# Antibody substitutions at the interface with CopZ

The target was the copper chaperone CopZ from Desulfuribacillus.

Target sequence: MDTNTIKVEGMSCGHCKMSIESALTSLEGVNSAVVNLSNKTVEITFNKNVVNLDKIKEVVEDQGFDVYL

Starting antibody Fv, numbered sequentially along its heavy (H:) and light (L:) chains: VH: QVQLVQSGAEVKKPGASVKVSCKVSGYTFTDLIIHWVRQAPGKGLEWMGGFAPGYGYAIYAQKFQGRVTMTEDTSTDTAYMELSSLRSEDTAVYYCATVDLASPKDYGLDPWGQGTLVTVSS VL: QSVVTQPPSVSAAPGQKVTISCSGSSSNIELFGVSWYQQLPGTAPKLLIYDNSKRPSGIPDRFSGSKSGTSATLGITGLQTGDEADYYCGTDGVDTEVVVFGGGTKLTVL

Co-folded model of the target and the binder:
Amino acid sequence: MDTNTIKVEGMSCGHCKMSIESALTSLEGVNSAVVNLSNKTVEITFNKNVVNLDKIKEVVEDQGFDVYL
Amino acid sequence: QVQLVQSGAEVKKPGASVKVSCKVSGYTFTDLIIHWVRQAPGKGLEWMGGFAPGYGYAIYAQKFQGRVTMTEDTSTDTAYMELSSLRSEDTAVYYCATVDLASPKDYGLDPWGQGTLVTVSS
Amino acid sequence: QSVVTQPPSVSAAPGQKVTISCSGSSSNIELFGVSWYQQLPGTAPKLLIYDNSKRPSGIPDRFSGSKSGTSATLGITGLQTGDEADYYCGTDGVDTEVVVFGGGTKLTVL
């Protein structure tokens, strides 16, 4: 299990937290996702043999947010 | 148009549990976040938690952590809120309310269910 | 005590203007959009304002909202007796406080 923190812009509401956390935790290989709205970050714990950061970025961007790896 | 129809009023004894339902119609259930908000008689609005349909993801207010469970039945587009270990101060009207993820960034709770009165008395 | 505060009551005569304040912090109102809700006696809350100043369809433009720093304001002009209600501000919070409500303001139209 790997844990990475990614920077995400455009998270302007608490519903953004729920949207991102829900989408990421539904993704195969993601163990947990925790949004920090104050820091504009997402901390993700995932199995690198199943999913990678590029896929995680794609899922977050599909929710309408800008990801900086 | 989205409509939220809640289950009817309940009377419970202290120590019991209550499960309130909120049926959604007129929208795609998995495009919504369902919030639960309660209001004790003569008091203000109190957020209890929010729930994202599809995978059953919930975030609970710290005050209710350990006593509240939010669930769904996607076959009937129904959200549920269960509150356990009821006390007299849990007497309140319980509302469900939504946020539409199709405009995910910046809008408040709209619409609201009609409310469900839960009375806890011995 | 709510972490977002409102005056407990305000009053004004029919036809006049009233403002209702909503005071928060850098961890809520300053960071996130503010919404306002009207609750008529015996009814569910109704969304009046979202994203600080936007009105949903069907809300007349005599309801207005604004935000500056850690404070938000609901303005109501041309007061009508039907505007007597409780008014709540709401915003987002951090961590497990996804939605934070103000304590509510009772508006009396005299």

All structures and binding changes described here were predicted computationally, not observed in experiments.

## CDR-H3 and neighboring CDR-H2 positions

The first variant combined H:A52L and H:K105Y, and predicted affinity was about level with the starting design. In CDR-H2, H:Leu52 packed against target Met18, where alanine had only grazed Met18 and Ser22. In CDR-H3, H:Tyr105 lost lysine's faint contacts with target Cys13, Cys16 and Phe65, and the hydrogen bond from H:His35 to target His15 also disappeared. The starting sequence remained the working design, the basis for each variant and comparison.

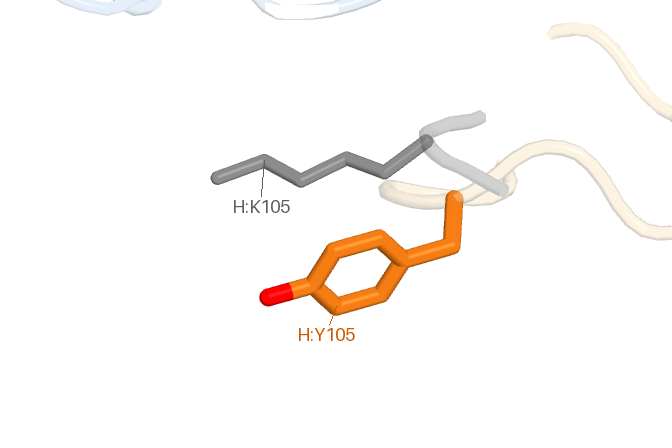
H:K105Y, with the old binder laid onto the new pose and no target residue near enough to draw; close-ups show old side chains in gray, new ones in orange and target residues in blue. Throughout, dashed lines are the polar contacts of just the one model drawn; only those that persist from model to model count as bonds in the text.

H:K105Y alone also left predicted affinity essentially unchanged and was set aside. The variant could not be placed reliably, so what replaced lysine's marginal contacts was unknown.

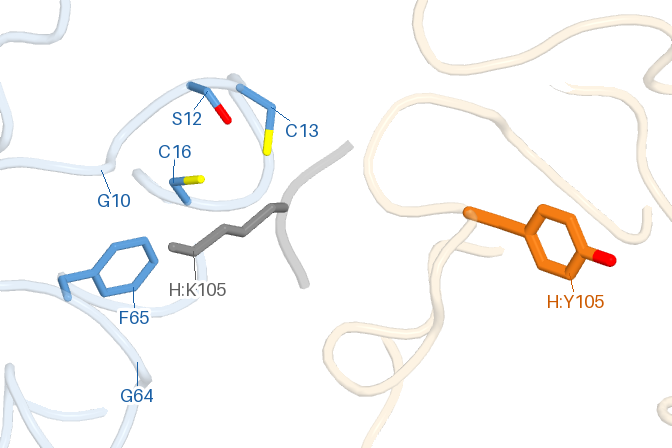
H:K105Y laid onto the earlier design's pose, near target Ser12, Cys13, Cys16 and Phe65.

H:L109F, also in CDR-H3, had a neutral predicted effect and was not kept. The leucine had no stable contact with CopZ, and the modelled position of the phenylalanine was too uncertain to interpret.

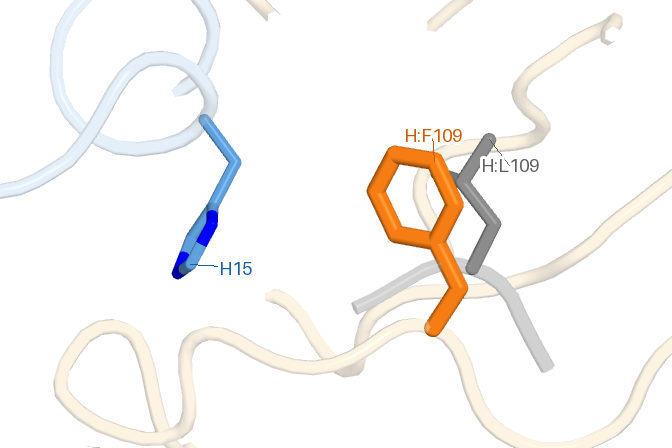
H:L109F with target His15.

H:K105I with H:D106N came out level in the prediction. H:Ile105 packed against target Ser12, Cys13 and Cys16, while H:Asn106 brushed Ser12, Cys13 and His15, where aspartate had made no lasting contact. Loss of the H:His35 hydrogen bond to target His15 may have offset this packing. The working design was unchanged.

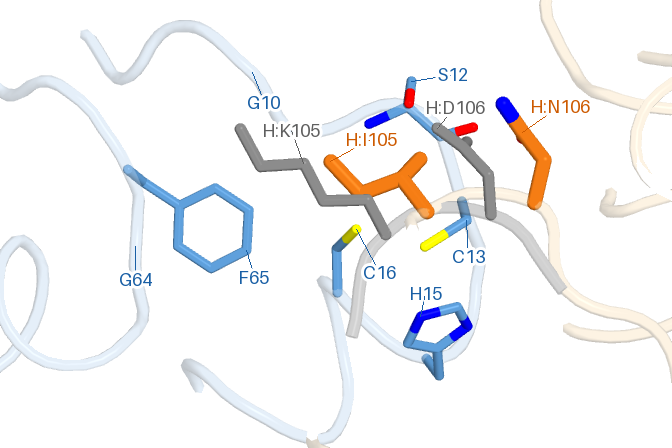
H:K105I and H:D106N near target Ser12, Cys13, His15 and Cys16.

Combining H:Y57I and H:D106E lowered predicted affinity, and the pair was dropped. H:Tyr57 in CDR-H2 had hydrogen-bonded to target Glu21 and lain against Glu21, Ser22 and Thr25, whereas H:Asp106 had no regular partner. Isoleucine has neither the ring nor the hydroxyl, making it the likelier cause, although the substitutions were not separated and the new pose was uncertain.

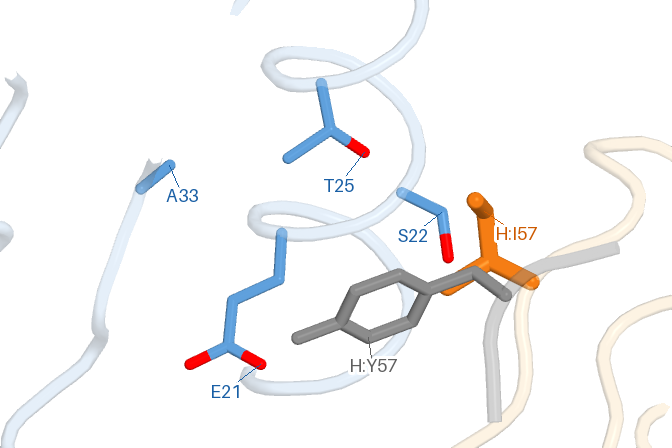
H:Y57I with target Glu21, Ser22 and Thr25.

The predicted effect of H:A102K with H:S103P was positive, and this variant became the working design. Neither original CDR-H3 residue had consistently reached CopZ. H:Lys102 now lightly touched target Asp62 and Gln63, and H:Pro103 grazed Gln63. A positive charge near the aspartate and a stiffer loop were both plausible contributors.

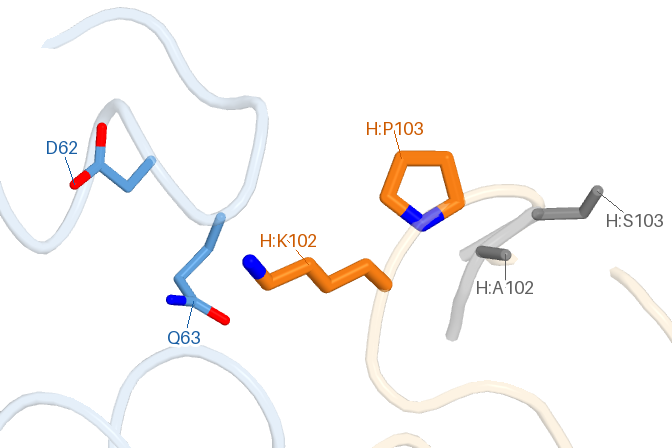
H:A102K and H:S103P with target Asp62 and Gln63, the old binder laid onto the new pose.

## Around target Met18

H:G50Y in CDR-H2 came out far behind in the prediction and was discarded. The glycine had sat just within reach of target Met18. No dependable pose emerged, but an aromatic ring may simply have been too large for that space.

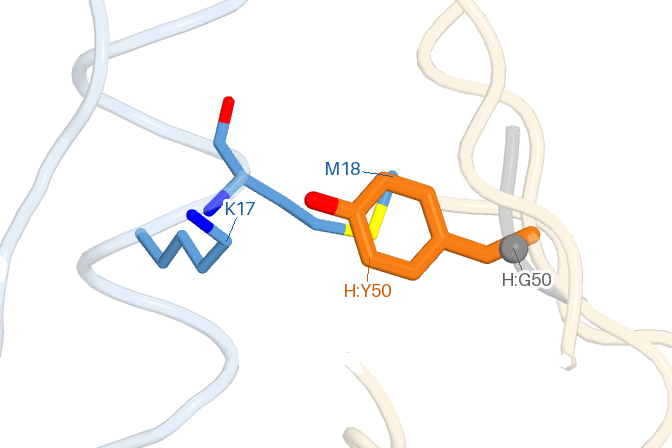
H:G50Y laid onto the earlier design's pose, with target Lys17 and Met18.

With L:V98I in CDR-L3, predicted affinity was higher, and the substitution was carried forward. Isoleucine rested on target Gly14 and Met18, as valine had, and H:Tyr57 gained packing against Met18. The extra carbon probably improved the hydrophobic fit around the methionine.

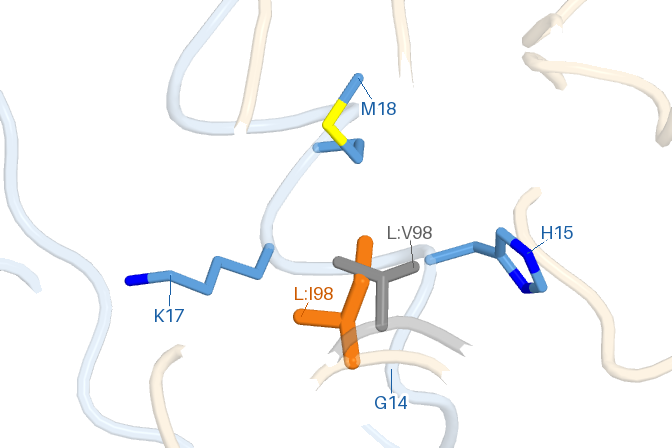
L:V98I with target Gly14, His15, Lys17 and Met18.

H:Y55L together with L:I98F was expected to hurt binding and was not adopted. H:Tyr55 in CDR-H2 had covered target Ser22, Ala23 and Ser26, but leucine met Met18 and Glu21 instead. L:Phe98 added target His15 to its Gly14 and Met18 contacts. The pose shifted, separating H:Ile59 from target Lys17, H:Leu101 from Ser19 and H:Pro104 from Cys16. Either removing one ring or introducing the other could have disturbed the fit.

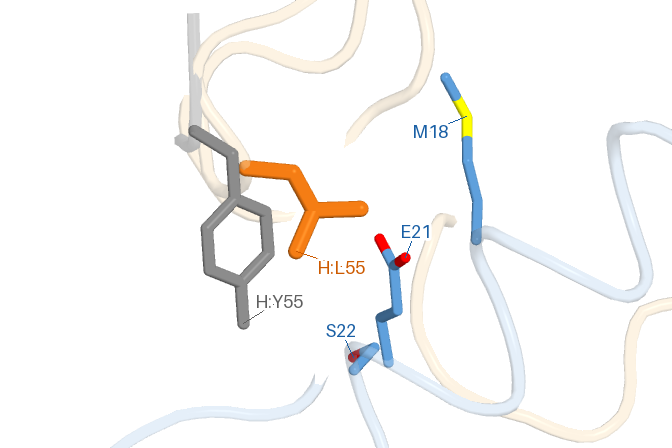
H:Y55L with target Met18, Glu21 and Ser22, the old binder laid onto the new pose.

For H:A52E with H:P104D, the predicted effect was negative, so the working design stood. H:Glu52 formed a hydrogen bond to target Ser22, which alanine had scarcely touched, and H:Pro103 gained packing on target Phe65. However, H:Asp104 lost proline's packing against target Cys16, Ser19 and Phe65. Both substitutions put a negative charge near partly hydrophobic surface, which may have cost more than the hydrogen bond supplied.

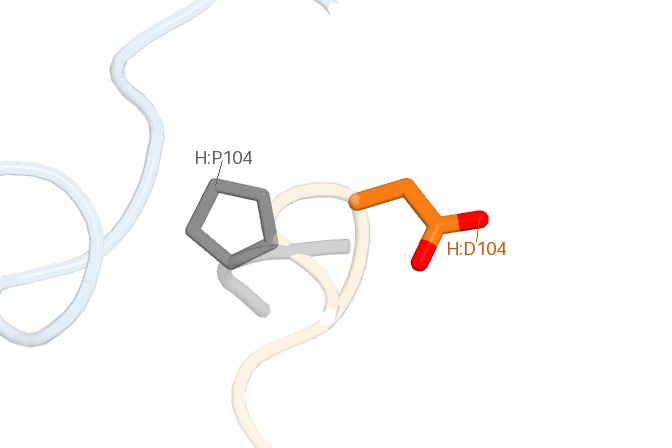
H:P104D, with the old binder laid onto the new pose and no target residue near enough to draw.

## CDR-L3 and the adjoining heavy-chain loops

The CDR-L3 pair L:V94L and L:T96N came out ahead in the prediction and entered the working design. L:Leu94, like valine, only skimmed target Leu37 and Ser38. L:Asn96 made a faint contact with target Lys17 that threonine had lacked, while H:Tyr57 lost its packing on Met18. These small differences did not explain the result.

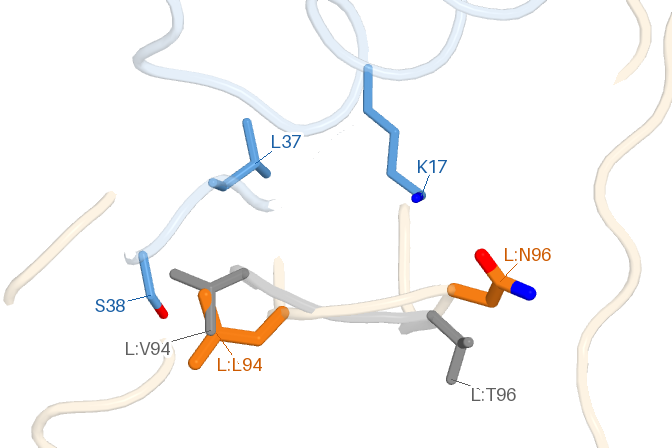
L:V94L and L:T96N with target Lys17, Leu37 and Ser38.

H:A52V was expected to help binding and was retained. Valine turned alanine's glancing contacts with target Met18 and Ser22 into firm packing, although H:Ile59 lost contact with target Lys17. A compact, branched hydrophobic side chain appeared to fill this space well. The longer leucine and glutamate had brought no predicted gain, though each had been paired with another substitution.

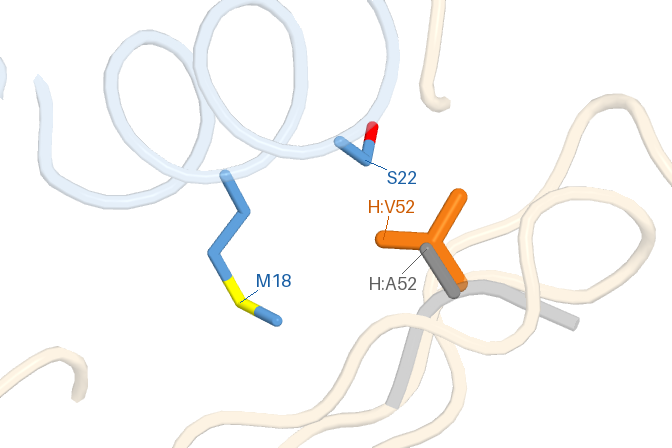
H:A52V with target Met18 and Ser22.

Predicted affinity was much lower with H:K102T, L:D92Q and L:I98V, and all three were rejected. H:Thr102 lost lysine's packing on target Gln63. In CDR-L3, L:Gln92 kept aspartate's hydrogen bond to the target Gly14 backbone, but packed on Cys13 rather than Gly14. L:Val98 retained target Gly14 and Met18 but no longer reached Lys17. Reversing the favorable L:V98I probably contributed, but the loss could not be apportioned.

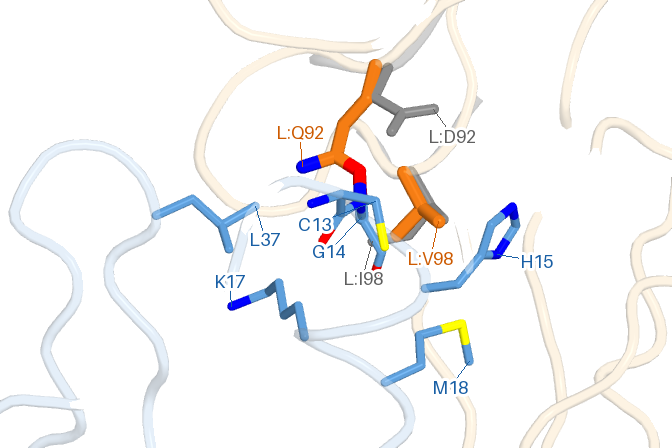
L:I98V and L:D92Q with target Cys13, Gly14, Lys17 and Met18.

## CDR-H3 near target His15 and Cys16

The combination of H:V52L, H:P104I and H:K105Y fell behind in the prediction and was not kept. H:Leu52 only brushed target Met18, Ser19 and Ser22, in place of valine's close fit. H:Ile104 packed against target His15, Cys16 and Phe65, whereas proline had by then only grazed Cys16. H:Tyr105 lightly touched target Cys13 and His15, where lysine had no persistent contact, and H:Leu101 lost its packing on target Ser19. The poorer fit at H:52 or an altered loop shape may have outweighed the added contacts.

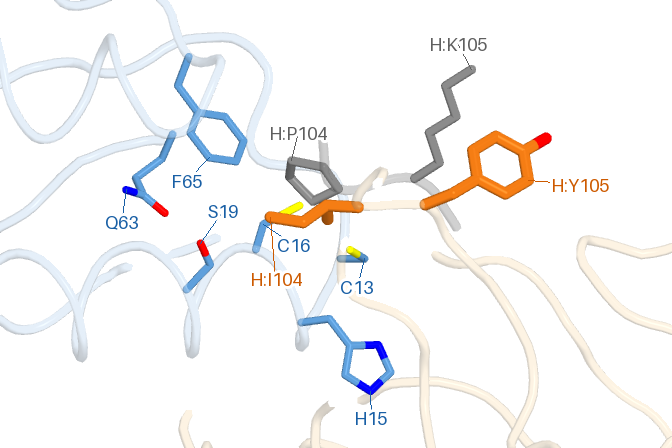
H:P104I and H:K105Y near target Cys13, His15, Cys16 and Phe65.

H:D100E, H:K105R and H:Y107D together had a positive predicted effect and joined the working design. H:Arg105 packed against target His15, which lysine had not done, and H:Pro103 gained packing on target Gly64. H:Asp107 kept tyrosine's slight contact with target His15 and also grazed Cys13. Neither acidic residue at H:100 engaged CopZ consistently. Arginine's flat guanidinium group can lie against a histidine ring, but its contribution was not isolated.

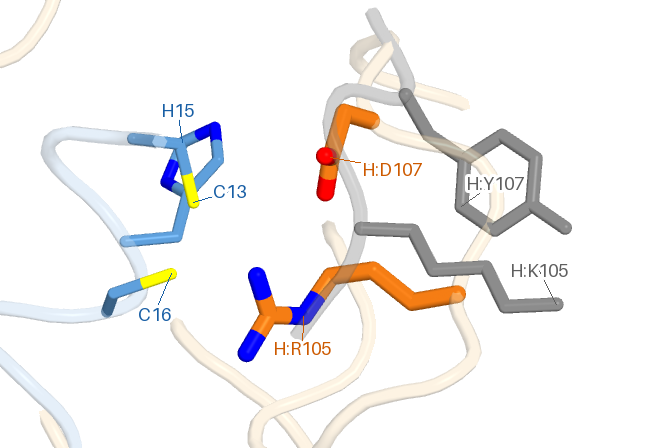
H:K105R and H:Y107D with target Cys13, His15 and Cys16.

## The interface as a whole

The best design carried H:A52V, H:D100E, H:A102K, H:S103P, H:K105R, H:Y107D, L:V94L, L:T96N and L:V98I. Its predicted affinity was far higher than that of the starting design, and its interface was modelled with confidence.

Final sequence: VH: QVQLVQSGAEVKKPGASVKVSCKVSGYTFTDLIIHWVRQAPGKGLEWMGGFVPGYGYAIYAQKFQGRVTMTEDTSTDTAYMELSSLRSEDTAVYYCATVELKPPRDDGLDPWGQGTLVTVSS VL: QSVVTQPPSVSAAPGQKVTISCSGSSSNIELFGVSWYQQLPGTAPKLLIYDNSKRPSGIPDRFSGSKSGTSATLGITGLQTGDEADYYCGTDGLDNEIVVFGGGTKLTVL

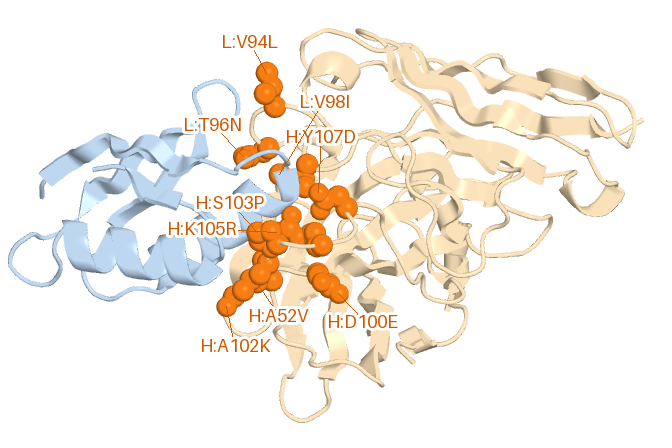
The final complex, with CopZ in pale blue, the antibody in pale orange and side chains that differ from the start as orange spheres.

The predictions favored a close fit around target His15 and Met18. Target His15 was held by a hydrogen bond from H:His35 and by packing from H:Ile33, H:Val99 and H:Arg105. Target Met18 suited medium-sized, branched hydrophobic residues: H:Ile33, H:Val52, H:Ile59 and L:Ile98. The evidence was clearest for H:Val52 and L:Ile98, each introduced alone.

Further along that helix, the predictions favored keeping H:Tyr55 against target Ser22, Ala23 and Ser26, and H:Tyr57 hydrogen-bonded to Glu21. In CDR-H3, the preferred arrangement had H:Leu101 on target Ser19, H:Lys102 hydrogen-bonded to the Asp62 backbone, and H:Pro103 against Gly64 and Phe65. On the light chain, L:Phe32 covered target Ser12, Cys13 and Leu37, while L:Asp92 hydrogen-bonded to the Gly14 backbone.

The clearest substitution to avoid was a bulky ring in place of H:Gly50. With less certainty, because they were tested only in combinations, the predictions also disfavored aliphatic replacements for H:Tyr55 or H:Tyr57, longer or acidic residues at H:52, replacement of H:Lys102, H:Pro104 or L:Asp92, and phenylalanine at L:98.